The target is a hemerythrin domain-containing protein from Xanthomonadales, possibly a single domain of it, and the binder is an 83-residue minibinder. Every structure and binding change here is a model's prediction, not a measurement.

Target sequence: MPAGRPRQIKYDPSLVASLEKDHRELVALFKEIGQCAKLDEYGDVPALLLSFKTRLEAHLIAENVRFYNYVENTLQDDAENAMLIRSFRREMNSIARGVVDFVKKYQVASFDARSRAEFMDDYSTVGGLLTQRIEREENSLYPLYQPH

Starting design: SELSEEEREEIIRLLDILMAIFDRYMFILIVIYFRAIDDEGKNGGNGKKNKKAADALDKILDILEEMQDKLEEERKRLEEEAQ

Modelled complex:
Amino acid sequence: MPAGRPRQIKYDPSLVASLEKDHRELVALFKEIGQCAKLDEYGDVPALLLSFKTRLEAHLIAENVRFYNYVENTLQDDAENAMLIRSFRREMNSIARGVVDFVKKYQVASFDARSRAEFMDDYSTVGGLLTQRIEREENSLYPLYQPH
Amino acid sequence: SELSEEEREEIIRLLDILMAIFDRYMFILIVIYFRAIDDEGKNGGNGKKNKKAADALDKILDILEEMQDKLEEERKRLEEEAQ
Repeated sequence: MPAGRPRQIKYDPSLVASLEKDHRELVALFKEIGQCAKLDEYGDVPALLLSFKTRLEAHLIAENVRFYNYVENTLQDDAENAMLIRSFRREMNSIARGVVDFVKKYQVASFDARSRAEFMDDYSTVGGLLTQRIEREENSLYPLYQPH
Repeated sequence: SELSEEEREEIIRLLDILMAIFDRYMFILIVIYFRAIDDEGKNGGNGKKNKKAADALDKILDILEEMQDKLEEERKRLEEEAQ
């Protein structure tokens, strides 16, 4: 019986590139949702929202399991970077919840004139949060992922 | 009720540990929330159960976020008092 040594998350030189590719695909899909709304093609919006949610979920799980576990372990004795990583994790949770709330709200929407206006307001808010978050991740967080 | 510098630093360490635990459990609950969102009617009556679960998770997440905010405020207060 092996002596309870846990499997360690090892550095993967392709991880950050894969996460950045996820970001571009997520942004493209999110923009497609907006294009459908602009073209009054609201019948397609719930399915695109579900696709976006599913891709975002997979991205966040991979990021949590592979990225955060690695950097939190390797930088745990670096107080400044440990605090930075914690703030990014807290913000990740807040934004992820905001996206789920957004998708939930419009999965069953009738998309009458009022709900279409609400959708565009919410869509713009979520889009701004996602864009700003992605920029901060790629410029400030992902560079912390380095070989040990 | 007067805190020594050592006691203040220890409380800050404990708050950091607690906040890290909250962040991890919040993520798990958010993933469950992702999964609780359902296309209407895929499981017959189970779509209504998933909506109730999603609504309950939303309320639980509100409570936990409020608790996290209070912990962060207390941590900041203790840090500022050390100055």

The binder lays two helices against a helical face of the target. Helix 1 supplies the nonpolar contacts: Phe27 rests on target Leu60, Ile61, Asn64 and Met92, while Ile30, Tyr33, Phe34 and Ile37 cover the area around target Ala96 and Val100. Helix 2 is largely acidic, pairing with target Arg90, Arg97 and Lys104. Each mutant is built from, and compared with, the working design, the best so far.

## Mutant 1

I37L, G41A and Q68E leave the ranking essentially unchanged. Leu37 adds target Val103 to its contacts, Ala41 reaches target Leu50, and Glu68 forms a salt bridge with target Arg90. These additions bring no net benefit, so none is kept.

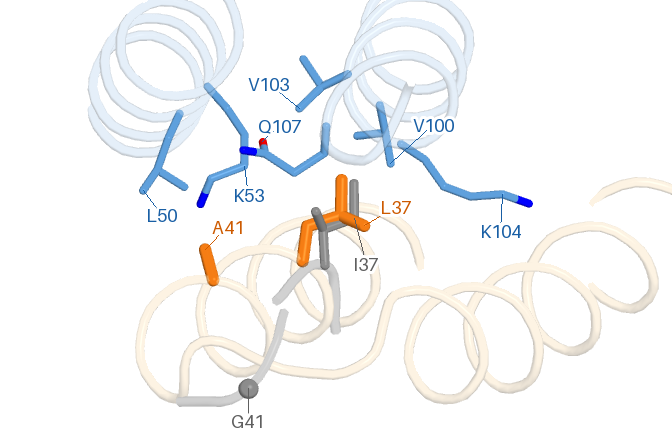
I37L and G41A near target Leu50, Val100 and Val103, with old side chains gray, new ones orange and target residues blue. These views use one predicted model apiece and draw its polar contacts as dashes; a bond that most other predictions lack is treated as absent in the text.

## Mutant 2

F27Y, Y33F and I37W are predicted to destabilize the complex greatly. The model cannot place the binder reliably. A hydroxyl beside target Leu60 and Met92, the loss of a hydrogen bond to target Asp101, or tryptophan's bulk could each be responsible.

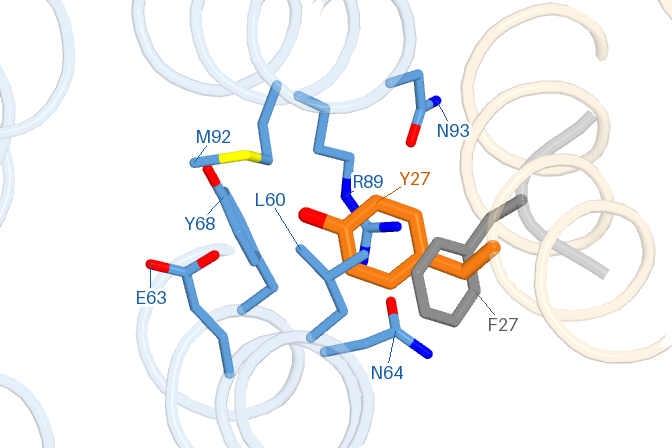
F27Y with target Leu60, Asn64 and Met92.

## Mutant 3

M19Q, F27L and D39K rank lower. Leu27 keeps target Leu60 and Asn64 but loses Ile61 and Met92, and binder Phe34 slips off target Ala96. Positions 19 and 39 make little or no contact, so the smaller side chain at 27 is the likeliest cause.

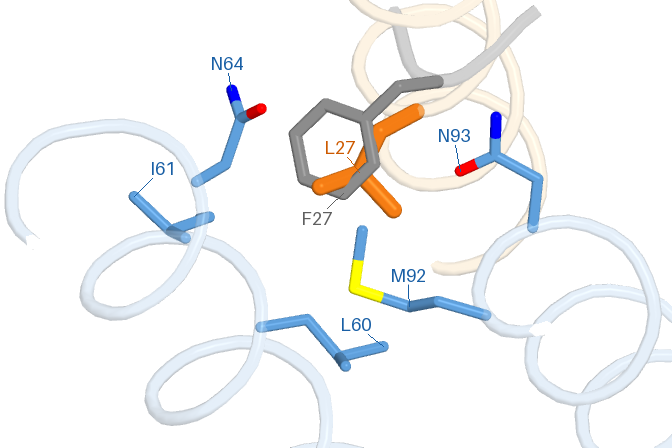
F27L with target Leu60, Ile61 and Met92.

## Mutant 4

F27L, Y33W and Q68K are computed to be highly unfavorable. No dependable binding mode emerges. Besides shrinking position 27 again, the mutant enlarges the ring near target Val100 and puts a positive charge where Gln68 meets target Arg90.

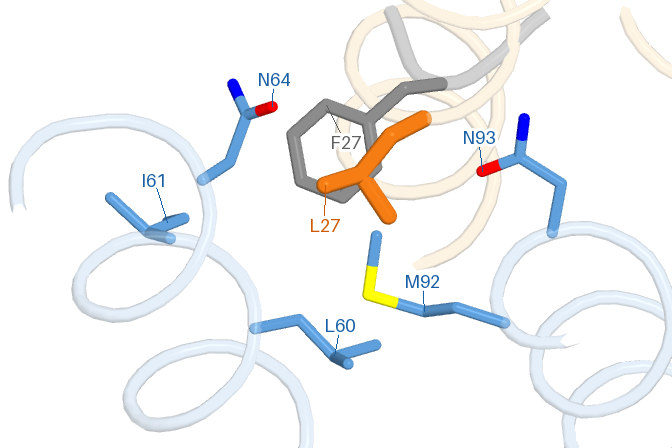
F27L with target Leu60, Asn64 and Met92.

## Mutant 5

For Y33Q, I37L and N43Y, the predicted effect is positive. Gln33 retains only target Val100, giving up the tyrosine's contacts with Arg97, Asp101 and Lys104. Leu37 adds target Val103 and a backbone hydrogen bond to Gln107, and binder Asp58 gains a salt bridge with target Lys104. Tyr43, in the loop, makes no lasting contact.

Leu37 brought no net gain in mutant 1, so removing the ring at 33 may matter, perhaps by freeing target Lys104, though no mutant isolates it. This becomes the working design.

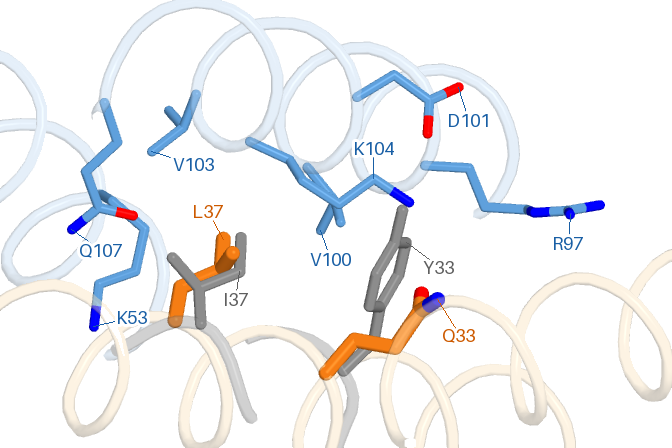
I37L and Y33Q with target Val100, Val103 and Lys104.

## Mutant 6

F27Y, L37F and D55W rank far lower. The binder's position becomes uncertain. Asp55's salt bridge to target Lys104 is no longer possible, and, as in mutant 2, tyrosine at 27 accompanies an aromatic at 37, leaving their effects entangled.

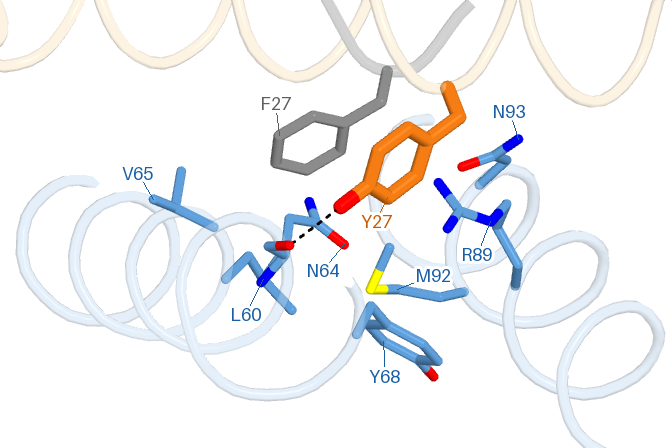
F27Y with target Leu60, Tyr68 and Met92.

## Mutant 7

Q33V, R35K and D58Q have a strongly negative predicted effect. Val33 still touches target Val100, and Lys35 pairs with target Glu57. Gln58 hydrogen-bonds to target Asp101 but forfeits the salt bridges to Arg97 and Lys104. That lost charge plausibly outweighs relief from repulsion by target Asp101.

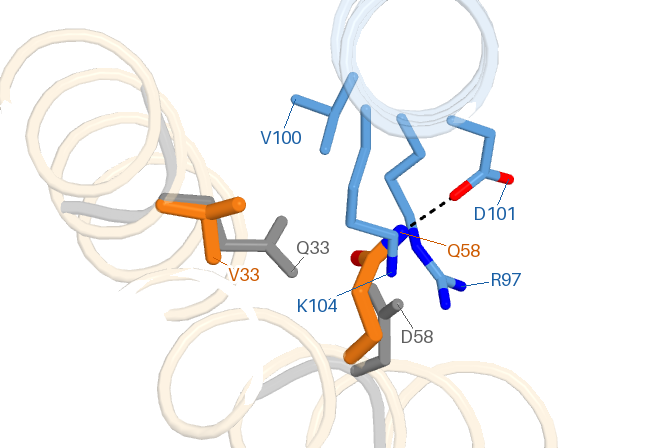
D58Q and Q33V with target Arg97, Val100, Asp101 and Lys104.

## Mutant 8

M19I, D23I and E40A are predicted to stabilize the complex. Asp23 lay against target Arg89 without a salt bridge. Ile23 spreads across target Arg86, Arg89 and Arg90 and keeps the backbone hydrogen bond to Asn93. Arginine's hydrocarbon stem can serve as a nonpolar surface, which may explain the gain. Ile19 touches target Arg86 as methionine did, and Ala40 is out of contact. All three substitutions enter the working design.

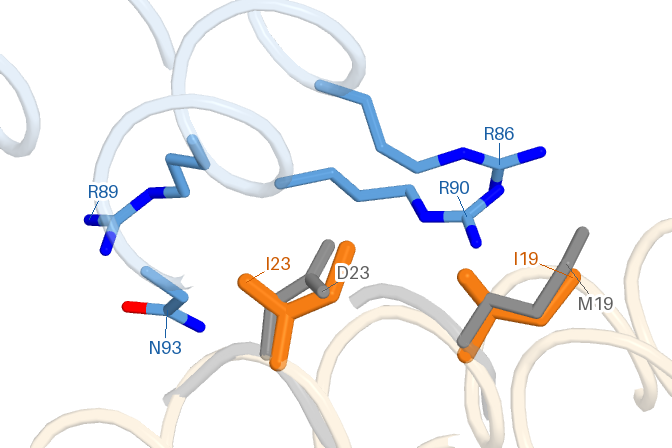
D23I and M19I with target Arg86, Arg89 and Arg90.

## Mutant 9

I19T, I30T and R75G are computed to be very unfavorable. The model finds no convincing complex. The threonines replace nonpolar side chains at target Arg86 and Ala96, while glycine removes a contact with target Met83 and may loosen helix 2.

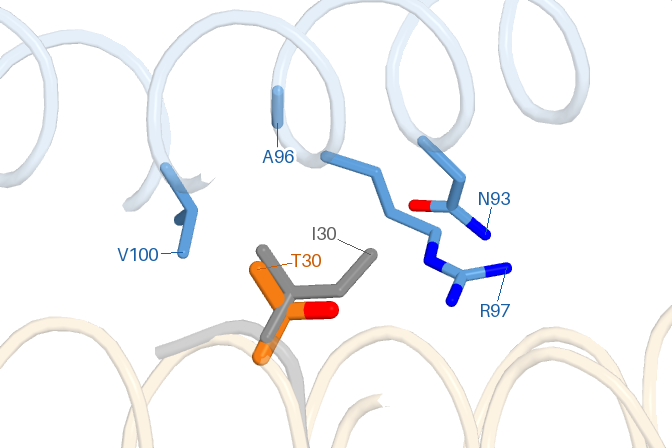
I30T overlaid on the earlier pose, near target Asn93, Ala96 and Arg97.

## Mutant 10

With I23T, A54Q and E72D, the predicted effect is about neutral. Thr23 and the shorter Asp72 both lose target Arg86 but hold Arg90. Gln54 settles against target Lys104, while binder Asp55 loses its salt bridge there. Gains and losses may cancel, and the working design stays.

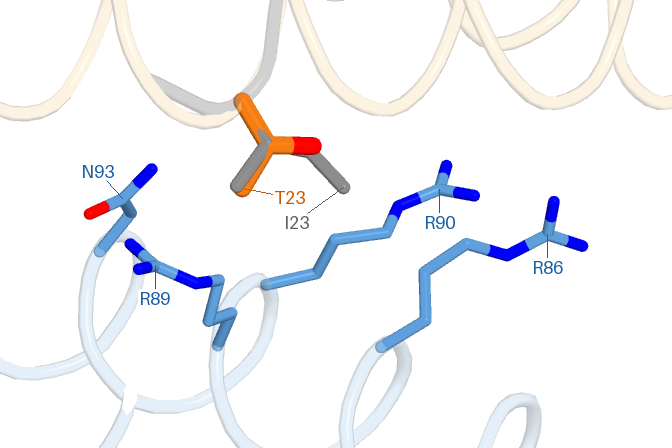
I23T with target Arg86, Arg89 and Arg90.

## Mutant 11

I30T, D58P and E72I rank much lower. No reliable pose is found. Proline probably distorts helix 2, and the acids facing target Arg97 and Lys104 (Asp58) and Arg86 and Arg90 (Glu72) both disappear, so Thr30 cannot be judged separately.

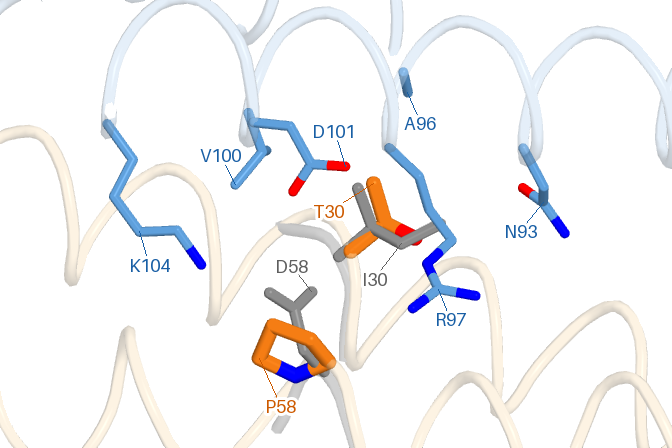
I30T and D58P overlaid on the earlier pose, near target Ala96, Arg97 and Lys104.

## Mutant 12

I19Y, E65W and E72W are predicted to be severely destabilizing. The interface is left unresolved. Large rings replace the glutamates that pair with target Arg86, Arg90 and Arg97, so lost charge and crowding are both plausible.

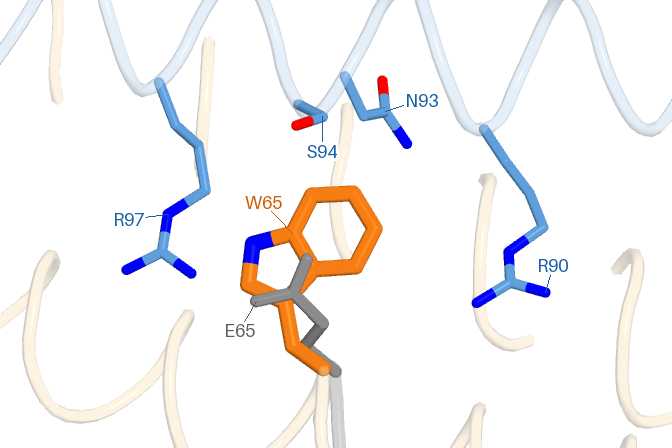
E65W overlaid on the earlier pose, near target Arg90 and Arg97.

## Mutant 13

The predicted effect of F27T, V31H and L61Y is sharply negative. The model settles on no clear arrangement. Polar side chains replace those covering target Leu60, Ile61 and Met92, probably weakening the hydrophobic patch, and tyrosine adds bulk beside target Arg97.

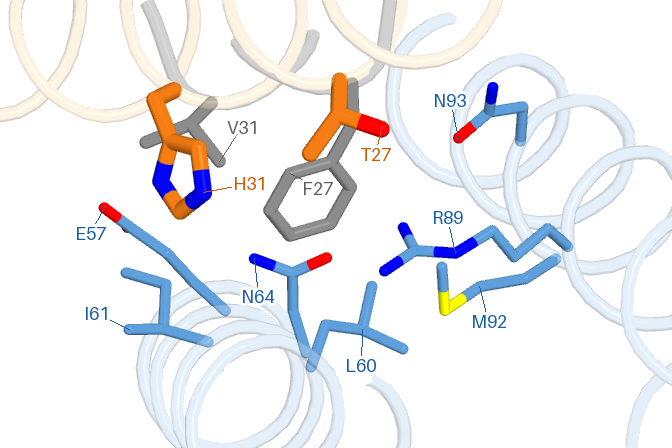
F27T and V31H overlaid on the earlier pose, near target Leu60, Ile61 and Met92.

## Mutant 14

R35V, K51R and E72R rank well below the working design. Their complex cannot be modelled with confidence. Val35 cannot pair with target Glu57, and Arg72 would face like charges on target Arg86 and Arg90. K51R, beside target Lys104, is chemically milder.

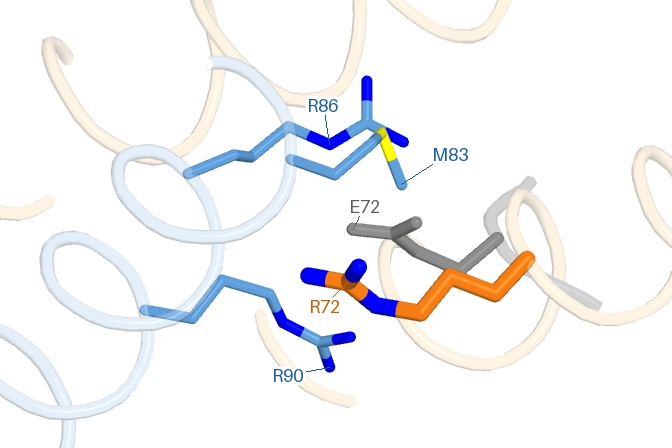
E72R overlaid on the earlier pose, near target Met83, Arg86 and Arg90.

## Mutant 15

D16Y, F34E and E72Y are computed to be deeply unfavorable. The binder has no well-defined placement. Glu34 would put a charge among target Leu56, Ala96 and Val100, next to Glu57, while the tyrosines remove the acids paired with target Arg86.

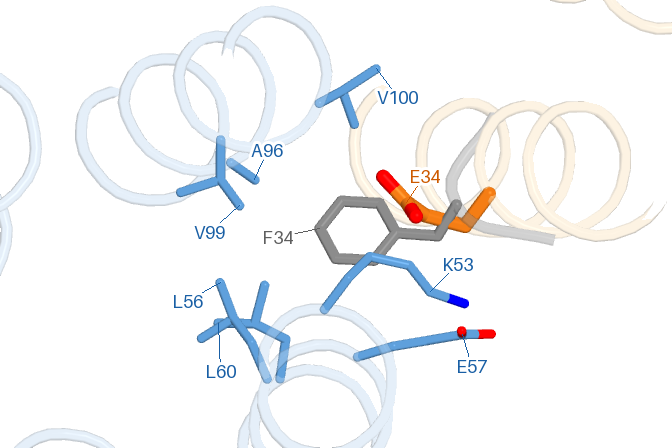
F34E overlaid on the earlier pose, near target Leu56, Glu57 and Val100.

## Mutant 16

I23E, I30L and K42I are predicted to destabilize the complex substantially. Glu23 loses target Arg86 and Arg90 and forms no salt bridge, and binder Ile19 also leaves target Arg86. Leu30 keeps isoleucine's partners, and Ile42 makes no steady contact. Together with the earlier Asp, Ile and Thr, this suggests that position 23 prefers an uncharged side chain.

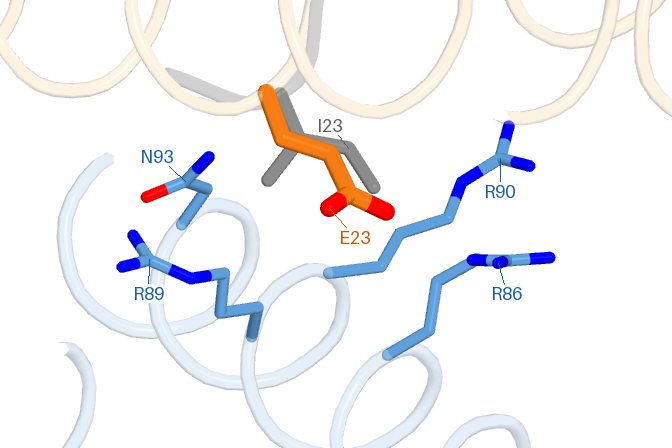
I23E with target Arg86, Arg89 and Arg90.

## Mutant 17

F27Y, E72H and R75K rank far lower. The predicted pose is unreliable. Tyr27 again brings a hydroxyl toward target Leu60 and Met92, and His72 lacks the negative charge suited to target Arg86 and Arg90. Lys75 preserves arginine's charge.

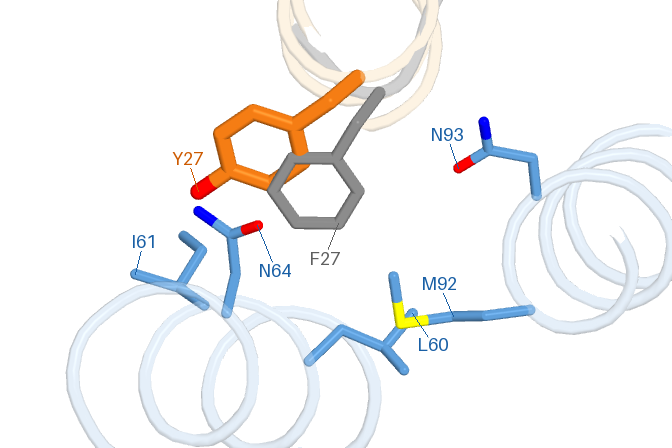
F27Y overlaid on the earlier pose, near target Leu60, Asn64 and Met92.

## Mutant 18

D38N, E65A and E72D have a large negative predicted effect. No trustworthy interface forms. Asp72 was tolerated in mutant 10, so suspicion falls on removing the salt bridges from Asp38 to target Lys53 and from Glu65 to target Arg97.

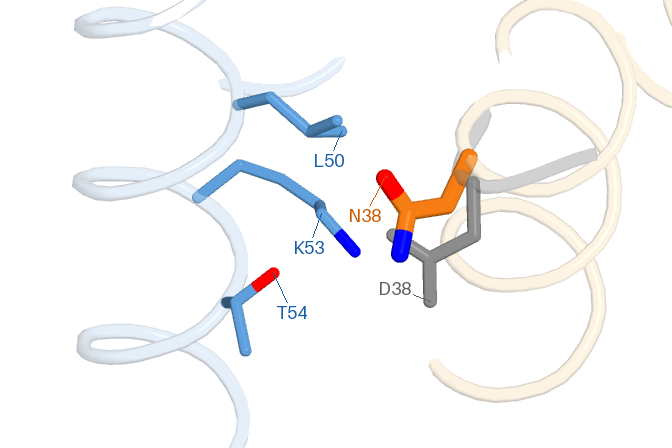
D38N overlaid on the earlier pose, near target Leu50, Lys53 and Thr54.

## What the target wants

The best design is mutant 8, carrying M19I, D23I, Y33Q, I37L, E40A and N43Y. It ranks far higher than the start, and its predicted interface is confident.

Final design: SELSEEEREEIIRLLDILIAIFIRYMFILIVIQFRALDDAGKYGGNGKKNKKAADALDKILDILEEMQDKLEEERKRLEEEAQ

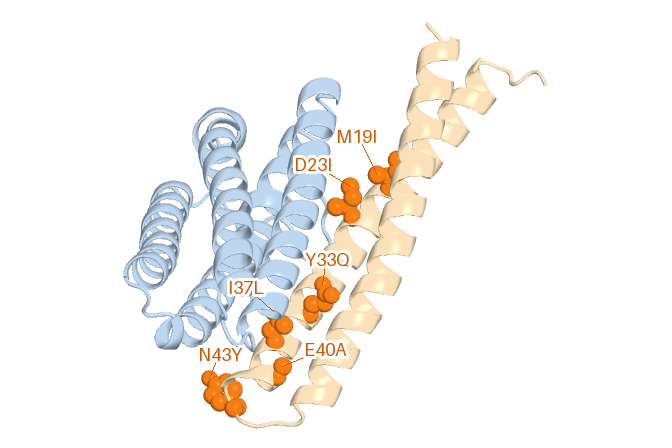
The final complex, with the target pale blue, the binder pale orange and side chains that differ from the start as orange spheres.

Because substitutions came in groups, preferences at single positions are inferences. On helix 1, the predictions favor a nonpolar stripe: Phe27 on target Leu60 and Met92, Ile30 and Phe34 around target Ala96, and an aliphatic residue at 37 against target Val100. They also favor an uncharged, branched side chain at 23 across the target's arginine stems, and position 33 needs no ring.

Around this stripe, they favor acids facing the target's basic residues: binder Asp16 and Glu72 for Arg86 and Arg90, Asp58, Asp62 and Glu65 for Arg97, Asp55 and Asp58 for Lys104, and Asp38 for Lys53. The changes to avoid, going by the predictions, are replacing Phe27, making positions 30 or 34 polar, putting an aromatic at 37 or an acid at 23, and removing the negative charge at 58, 65 or 72.